Target, a DivIVA domain-containing protein from Actinomycetes: MSQYFQVGKVDLWNPSNRVAELFVRTSEAVAPLVGVPTGIGPMRADDYEIDLDVFVGFVDALVSQYRRSSHPILRSLLEGFLATALVLVDRADRDLPALRADAPLDPRDVSVGADGISPLGDAERLKQLAVAQARAMPR

Starting binder, a nanobody: QVQLQESGGGLVEAGGSLRLSCLGSGLDLSTLRMGWFRQAPGKEREFVASIGRIGNATNYADSVKGRFTISRDNAKNTVYLQMSSLKPEDTAVYYCAGDNLLIPRVWGQGTQVTVSS

Here is the predicted structure of the unmutated complex.
Amino acid sequence: MSQYFQVGKVDLWNPSNRVAELFVRTSEAVAPLVGVPTGIGPMRADDYEIDLDVFVGFVDALVSQYRRSSHPILRSLLEGFLATALVLVDRADRDLPALRADAPLDPRDVSVGADGISPLGDAERLKQLAVAQARAMPR
Amino acid sequence: QVQLQESGGGLVEAGGSLRLSCLGSGLDLSTLRMGWFRQAPGKEREFVASIGRIGNATNYADSVKGRFTISRDNAKNTVYLQMSSLKPEDTAVYYCAGDNLLIPRVWGQGTQVTVSS
């Protein structure tokens, strides 16, 4: 059986029930990292209605957190969810300021290695993962 | 290999019309925000028109509003620029381009439009 993630009349993604539930539960688990609502509404008639402005804000805040993190496990735990969420934002024809190459870094979140730059979350890596995941994300 | 290919350029008299086409090959244009840009000799490339993915939202440079129309046909994987009331200052190489949140902008090779007075 399958479910839909939708914005109004636009279907963004049609996963299996188990994958949809995992995505929703993961969104709830990571939301406290950024302290904002997810924008994913309750399931009704096999559909999740997304409040697009809220969801975009949530995903953008998580991208910002990912890019500011020098902690490899935090980045790894976020990557699968973020890559999937980026596909949804893209299919809704929206942008994410935090994903831009020139998005500012907060120096307080950066640890410095011997080469002067810590390994932080890479926006291009997230985009590459999202492109790959989109192939497995039917609409 | 990702490719955008423009066609339909040529020489046309002032006041005339041309229709440019941009065909996607190896790239699904329905997943992209599409646009037309142009570059005259000695000038920087400038925005002409764009069309969004959802709702067919269009935008135009002030210099072409009311004369040019951008459209898309996703079934043919093609984007069009209908140019009317052409002026000598419209003379340029016209480029098709597309992007989205996930991929950087992809450019076509360009097609020459020359408007004679």

The site combined a target loop (Asp93 to Leu96) with helical residues including Leu86, Val89, Asp90, Arg91, Leu99, Ala130 and Val131, and with nearby Val10 and Arg139. Numbering runs sequentially along each chain, without an antibody scheme. Every structure and outcome here came from prediction, and none from an experiment.

The first mutant combined R33L in CDR1 with L101W in CDR3. Binder Arg33 had rested on target Asp93 and formed a salt bridge with Asp95, while binder Leu101 had nestled among target Val89, Asp90, Asp95, Leu96 and Leu99. Computed binding fell sharply from the starting design, and no reliable pose emerged. The lost charge pair, the bulk of tryptophan or both could have been responsible.

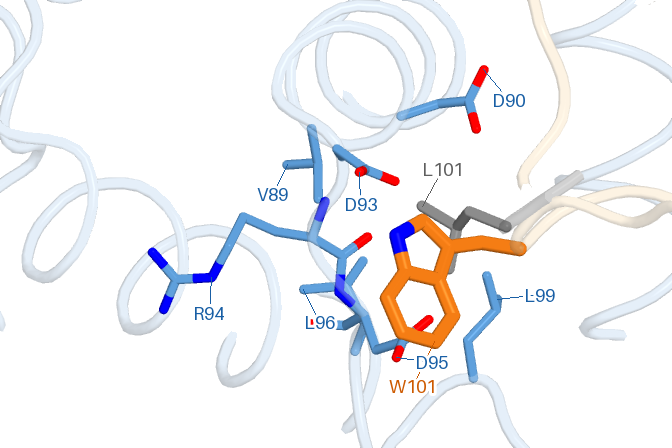
L101W overlaid on the earlier pose near target Val89, Leu96 and Leu99, with the old side chain gray, the new one orange and target residues blue. These views use one predicted model apiece and draw its polar contacts as dashes; some don't hold up in repeat predictions, and the text doesn't count them.

Next came R53K and I54Y in CDR2, with L102D in CDR3. Binder Arg53 had paired with target Asp90, Ile54 had touched target Ala92 and Asp93, and Leu102 had lain against target Leu86, Asp90, Ala130 and Val131. This mutant came out far behind in the prediction, with its placement uncertain. One plausible cause was the new carboxylate at 102, facing nonpolar residues and an aspartate.

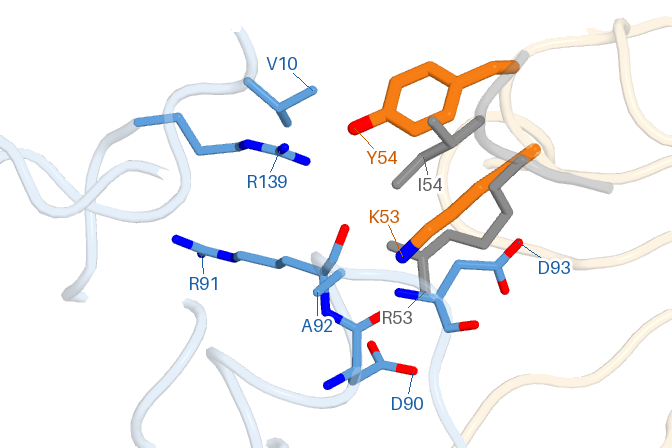
R53K and I54Y overlaid on the earlier pose near target Asp90, Asp93 and Arg139.

R33H changed only the binder arginine that reached target Asp93 and Asp95. The substitution was expected to hurt, and the model could not settle on a pose. Histidine is shorter and mostly neutral, so it probably could not maintain the salt bridge.

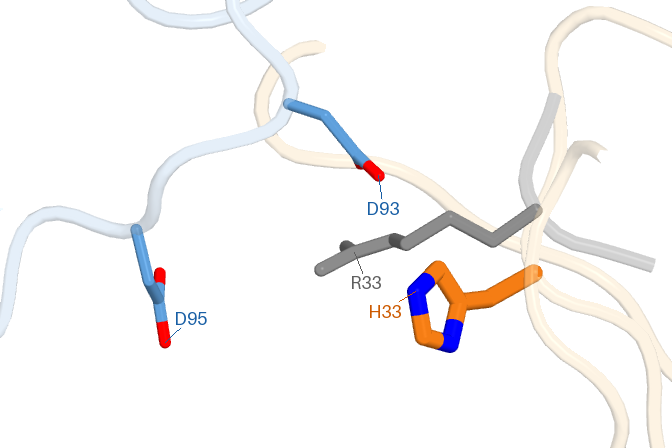
R33H with target Asp93 and Asp95.

G52R and I54V were tried together in CDR2, where Gly52 had only grazed target Asp93 and Ile54 had met Ala92 and Asp93. The modelled interface improved, making this the running best. Binder Arg52 formed a salt bridge with target Asp93 and a hydrogen bond to its backbone. Val54 gave up Ala92 but stayed on Asp93, adding a hydrogen bond through its own backbone. An extra cation at the acidic loop seemed the likely benefit, although the two substitutions were not separated here.

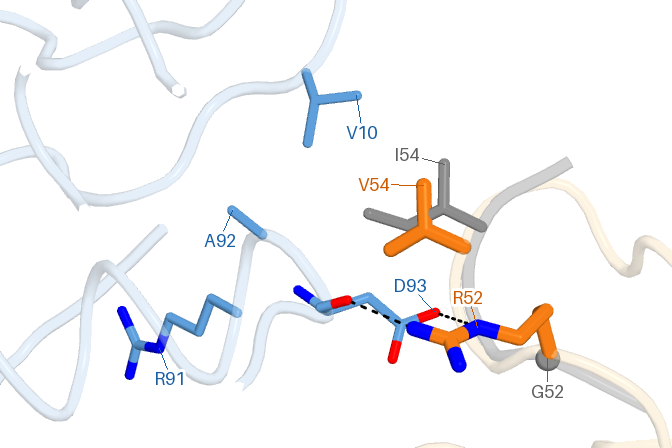
G52R and I54V with target Ala92 and Asp93.

R33D reversed the charge of binder Arg33, which sat by target Asp93 and Asp95 but also near the like-charged target Arg100. Computed binding dropped far below the running best, leaving no dependable pose. Repulsion from the two aspartates presumably outweighed any relief near the arginine.

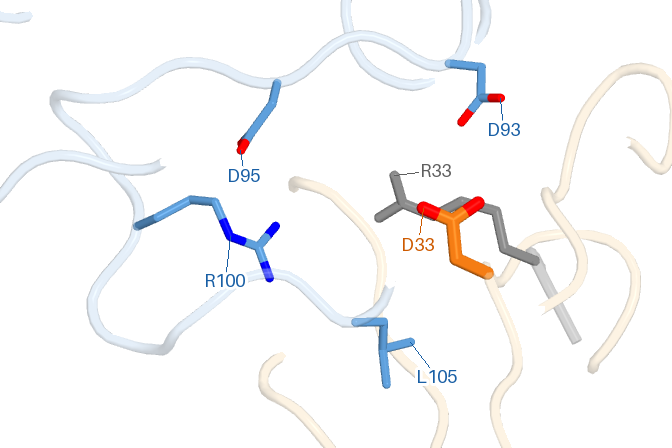
R33D with target Asp93, Asp95 and Arg100.

Another mutant carried R33K, R53Y and V54Y. Binder Arg33 and Arg53 had formed salt bridges with target Asp95 and Asp90 respectively, and both had touched Asp93, as had Val54. The modelled interface deteriorated badly. Lys33 kept its salt bridge but no longer rested on Asp93. Tyr53 hydrogen-bonded to Asp90 and touched target Arg91 and Asp93, while Tyr54 spread over target Val10, Ala92 and Asp93. Those contacts may have been poor compensation for the charge lost at 53, though no single substitution could be blamed.

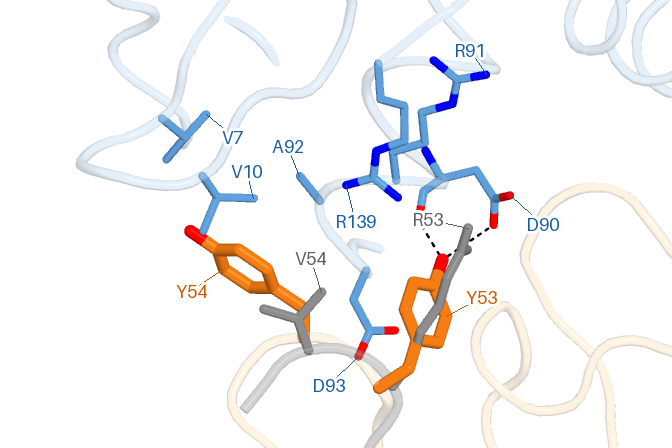
R53Y and V54Y with target Val10, Asp90, Arg91 and Asp93.

R53K was then combined with A57P and I103L. Binder Arg53 had engaged target Asp90 and Asp93 while lying close to target Arg139; Ala57 and Ile103 had no consistent contacts. The mutant came out ahead in the prediction and became the running best. Lys53 retained the salt bridge and hydrogen bonds without the close approach to Arg139, which may have eased repulsion. Pro57 stayed clear of the target and Leu103 merely brushed target Val131, but either might have contributed by shaping its loop.

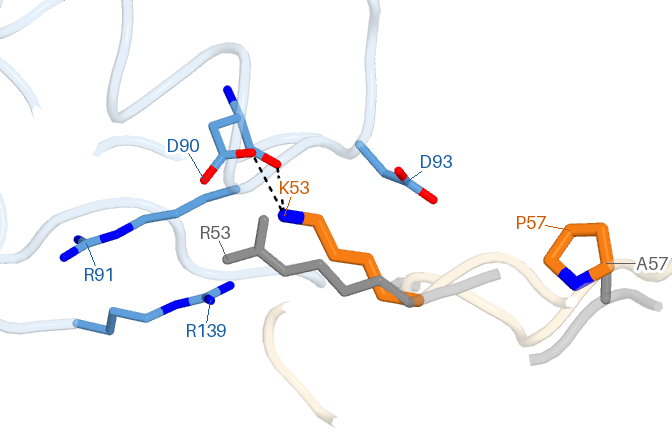
R53K and A57P, with target Asp90, Arg91, Asp93 and Arg139.

K53N and L101E replaced the binder lysine paired with target Asp90 and the leucine lodged among target Val89, Leu96 and Leu99. The pair was expected to hurt severely, and no trustworthy pose was found. Together they removed a cation and put an anion into a greasy spot flanked by aspartates, both probably unfavorable.

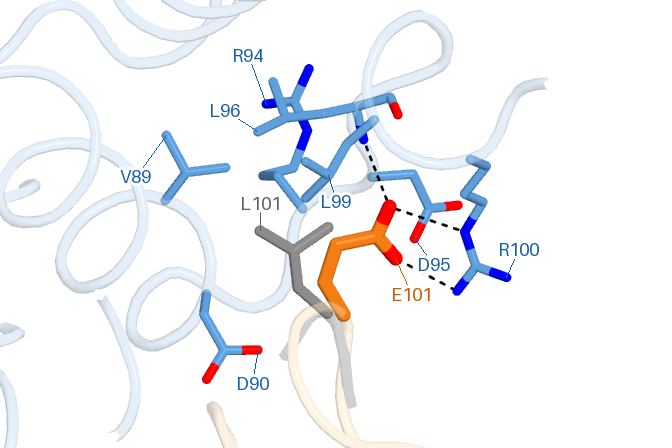
L101E with target Val89, Asp90, Asp95, Leu96 and Leu99.

D99H altered a CDR3 aspartate that had no lasting contact with the target. Computed binding went up, and this mutant took over as the running best. Binder His99 made no lasting contact either, but binder Arg33 gained a salt bridge with target Asp93. The effect was apparently indirect: removing a negative charge may have freed Arg33 or reduced repulsion from the acidic site.

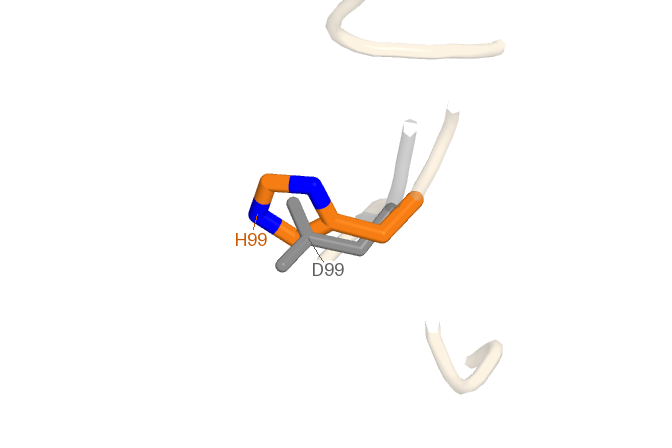
D99H, with no target residue close enough to be drawn.

V54S and L101V shrank two binder side chains, one resting on target Asp93 and the other spanning target Val89, Asp90, Asp95, Leu96 and Leu99. The modelled interface deteriorated. Ser54 lost steady contact with the target, Val101 reached only Asp90, and binder Lys53 no longer packed against Asp90. Valine was probably too short for the hollow that leucine had filled, although the loss at 54 may also have mattered.

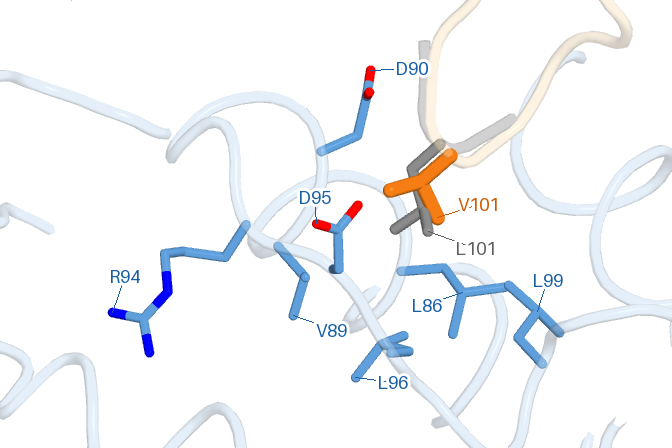
L101V with target Val89, Asp90, Leu96 and Leu99.

R33N, V54H and L102N touched all three CDRs. Binder Arg33 now bridged target Asp93 and Asp95, Val54 leaned on Asp93, and Leu102 covered target Leu86, Ala130 and Val131. The prediction put the mutant far behind the running best and gave no convincing pose. The asparagines offered neither the charge at 33 nor the nonpolar surface at 102, a likely explanation that left the effect of histidine unknown.

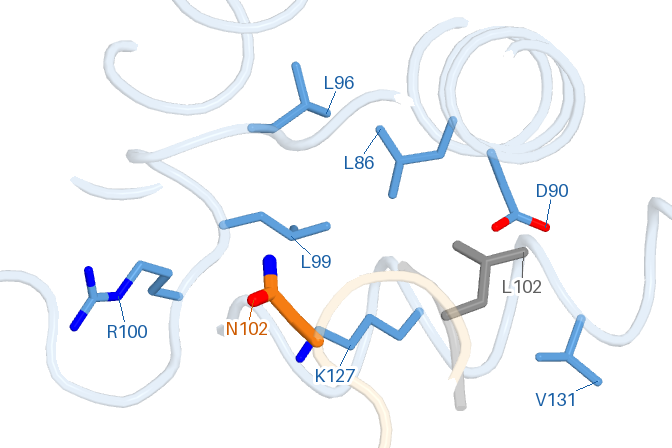
L102N overlaid on the earlier pose near target Leu86, Asp90 and Val131.

L101G and L102Q removed both binder leucines, which between them had contacted target Leu86, Val89, Leu96, Leu99, Ala130 and Val131. Computed binding went down steeply, with the pose unresolved. Glycine has no side chain and glutamine is polar, so most of the hydrophobic anchoring was presumably gone.

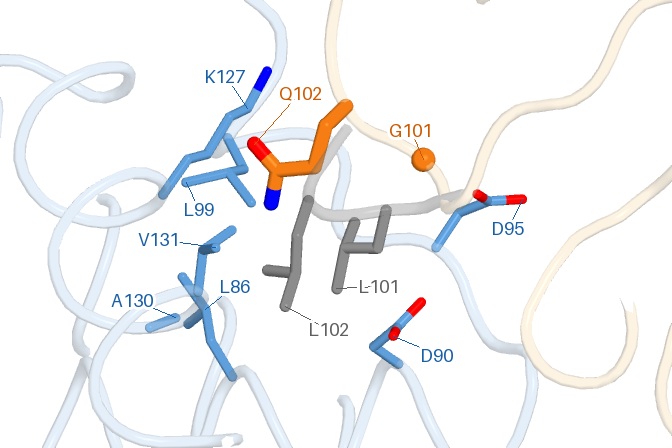
L101G and L102Q overlaid on the earlier pose near target Leu86, Leu99, Ala130 and Val131.

V54Y was next tried with L103I and P104S. Binder Val54 had touched only target Asp93, Leu103 had skimmed target Val131, and Pro104 had no regular contact. The combination was expected to help and became the running best. Tyr54 stayed on Asp93 and added hydrogen bonds to target Arg139 and the backbone of target Arg91. The restored Ile103 still only skimmed Val131, and Ser104 made no steady contact. The longer, polar reach of tyrosine was the most visible explanation, though it was not isolated. Its two earlier setbacks may therefore have reflected the accompanying substitutions.

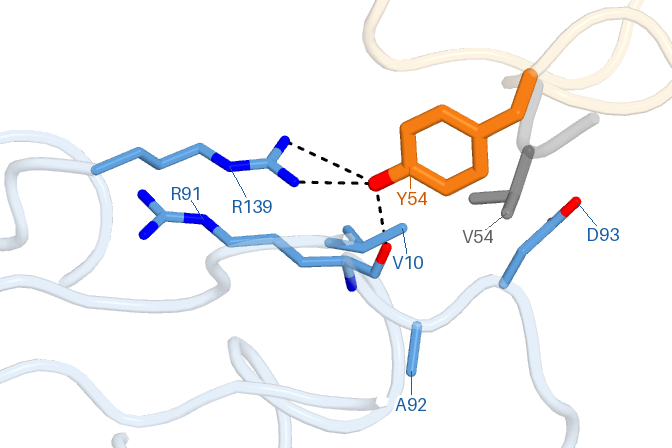
V54Y with target Arg91, Asp93 and Arg139.

R52Q neutralized the binder arginine that held target Asp93 through a salt bridge and a hydrogen bond to its backbone. The mutant came out behind in the prediction. Gln52 still lay against Asp93 but made neither bond, suggesting that the charged guanidinium mattered beyond simply filling space.

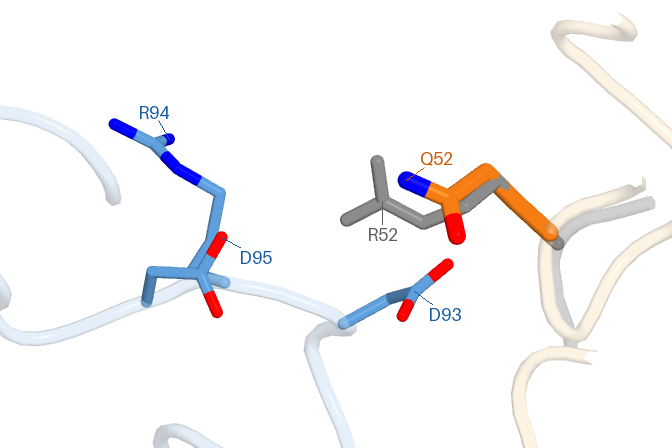
R52Q with target Asp93, Arg94 and Asp95.

R33T, Y54M and L102K were made together. Binder Arg33 had bridged target Asp93 and Asp95 and hydrogen-bonded to the backbone of Asp93 and Arg94. Tyr54 had bonded to target Arg91 and Arg139, and Leu102 had occupied the patch around target Leu86 and Val131. The modelled interface deteriorated greatly, and no pose could be trusted. Lost polar bonds and a charge on a nonpolar patch could each have contributed.

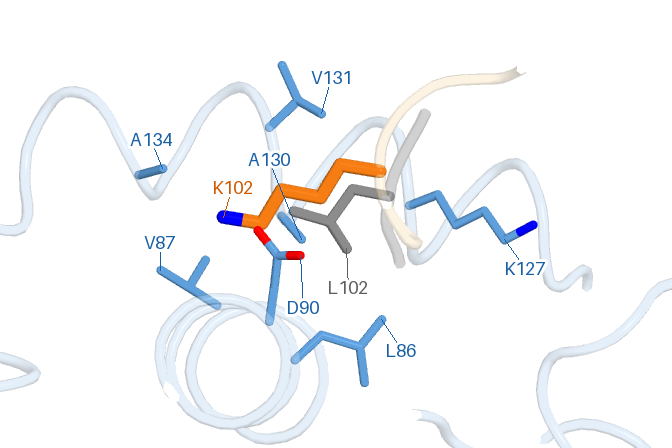
L102K overlaid on the earlier pose near target Leu86, Lys127, Ala130 and Val131.

The overall best carried G52R, R53K, I54Y, A57P, D99H and P104S. It came out far ahead of the start in the prediction, with a confidently modelled interface.

Its sequence: QVQLQESGGGLVEAGGSLRLSCLGSGLDLSTLRMGWFRQAPGKEREFVASIRKYGNPTNYADSVKGRFTISRDNAKNTVYLQMSSLKPEDTAVYYCAGHNLLISRVWGQGTQVTVSS

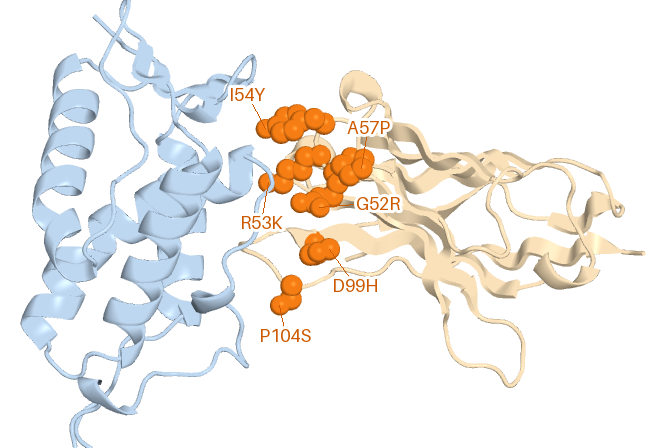
The whole final complex, with the target pale blue, the binder pale orange and side chains that differ from the start as orange spheres.

For this target, the predictions favored long cationic side chains facing the aspartates: binder Arg33 at target Asp93 and Asp95, Arg52 at Asp93, and Lys53 at Asp90. They also favored leucine at binder 101, against target Val89, Leu96 and Leu99, and at 102, against target Leu86, Ala130 and Val131. Every mutant that replaced Arg33 or either leucine fell behind, although the leucines were never changed singly. Binder 54 was more adaptable, with tyrosine adding hydrogen bonds at the edge of the site. The modelled results argued against giving up those positive charges, keeping an aspartate at binder 99, or swapping the leucines for polar, charged, smaller or much bulkier residues.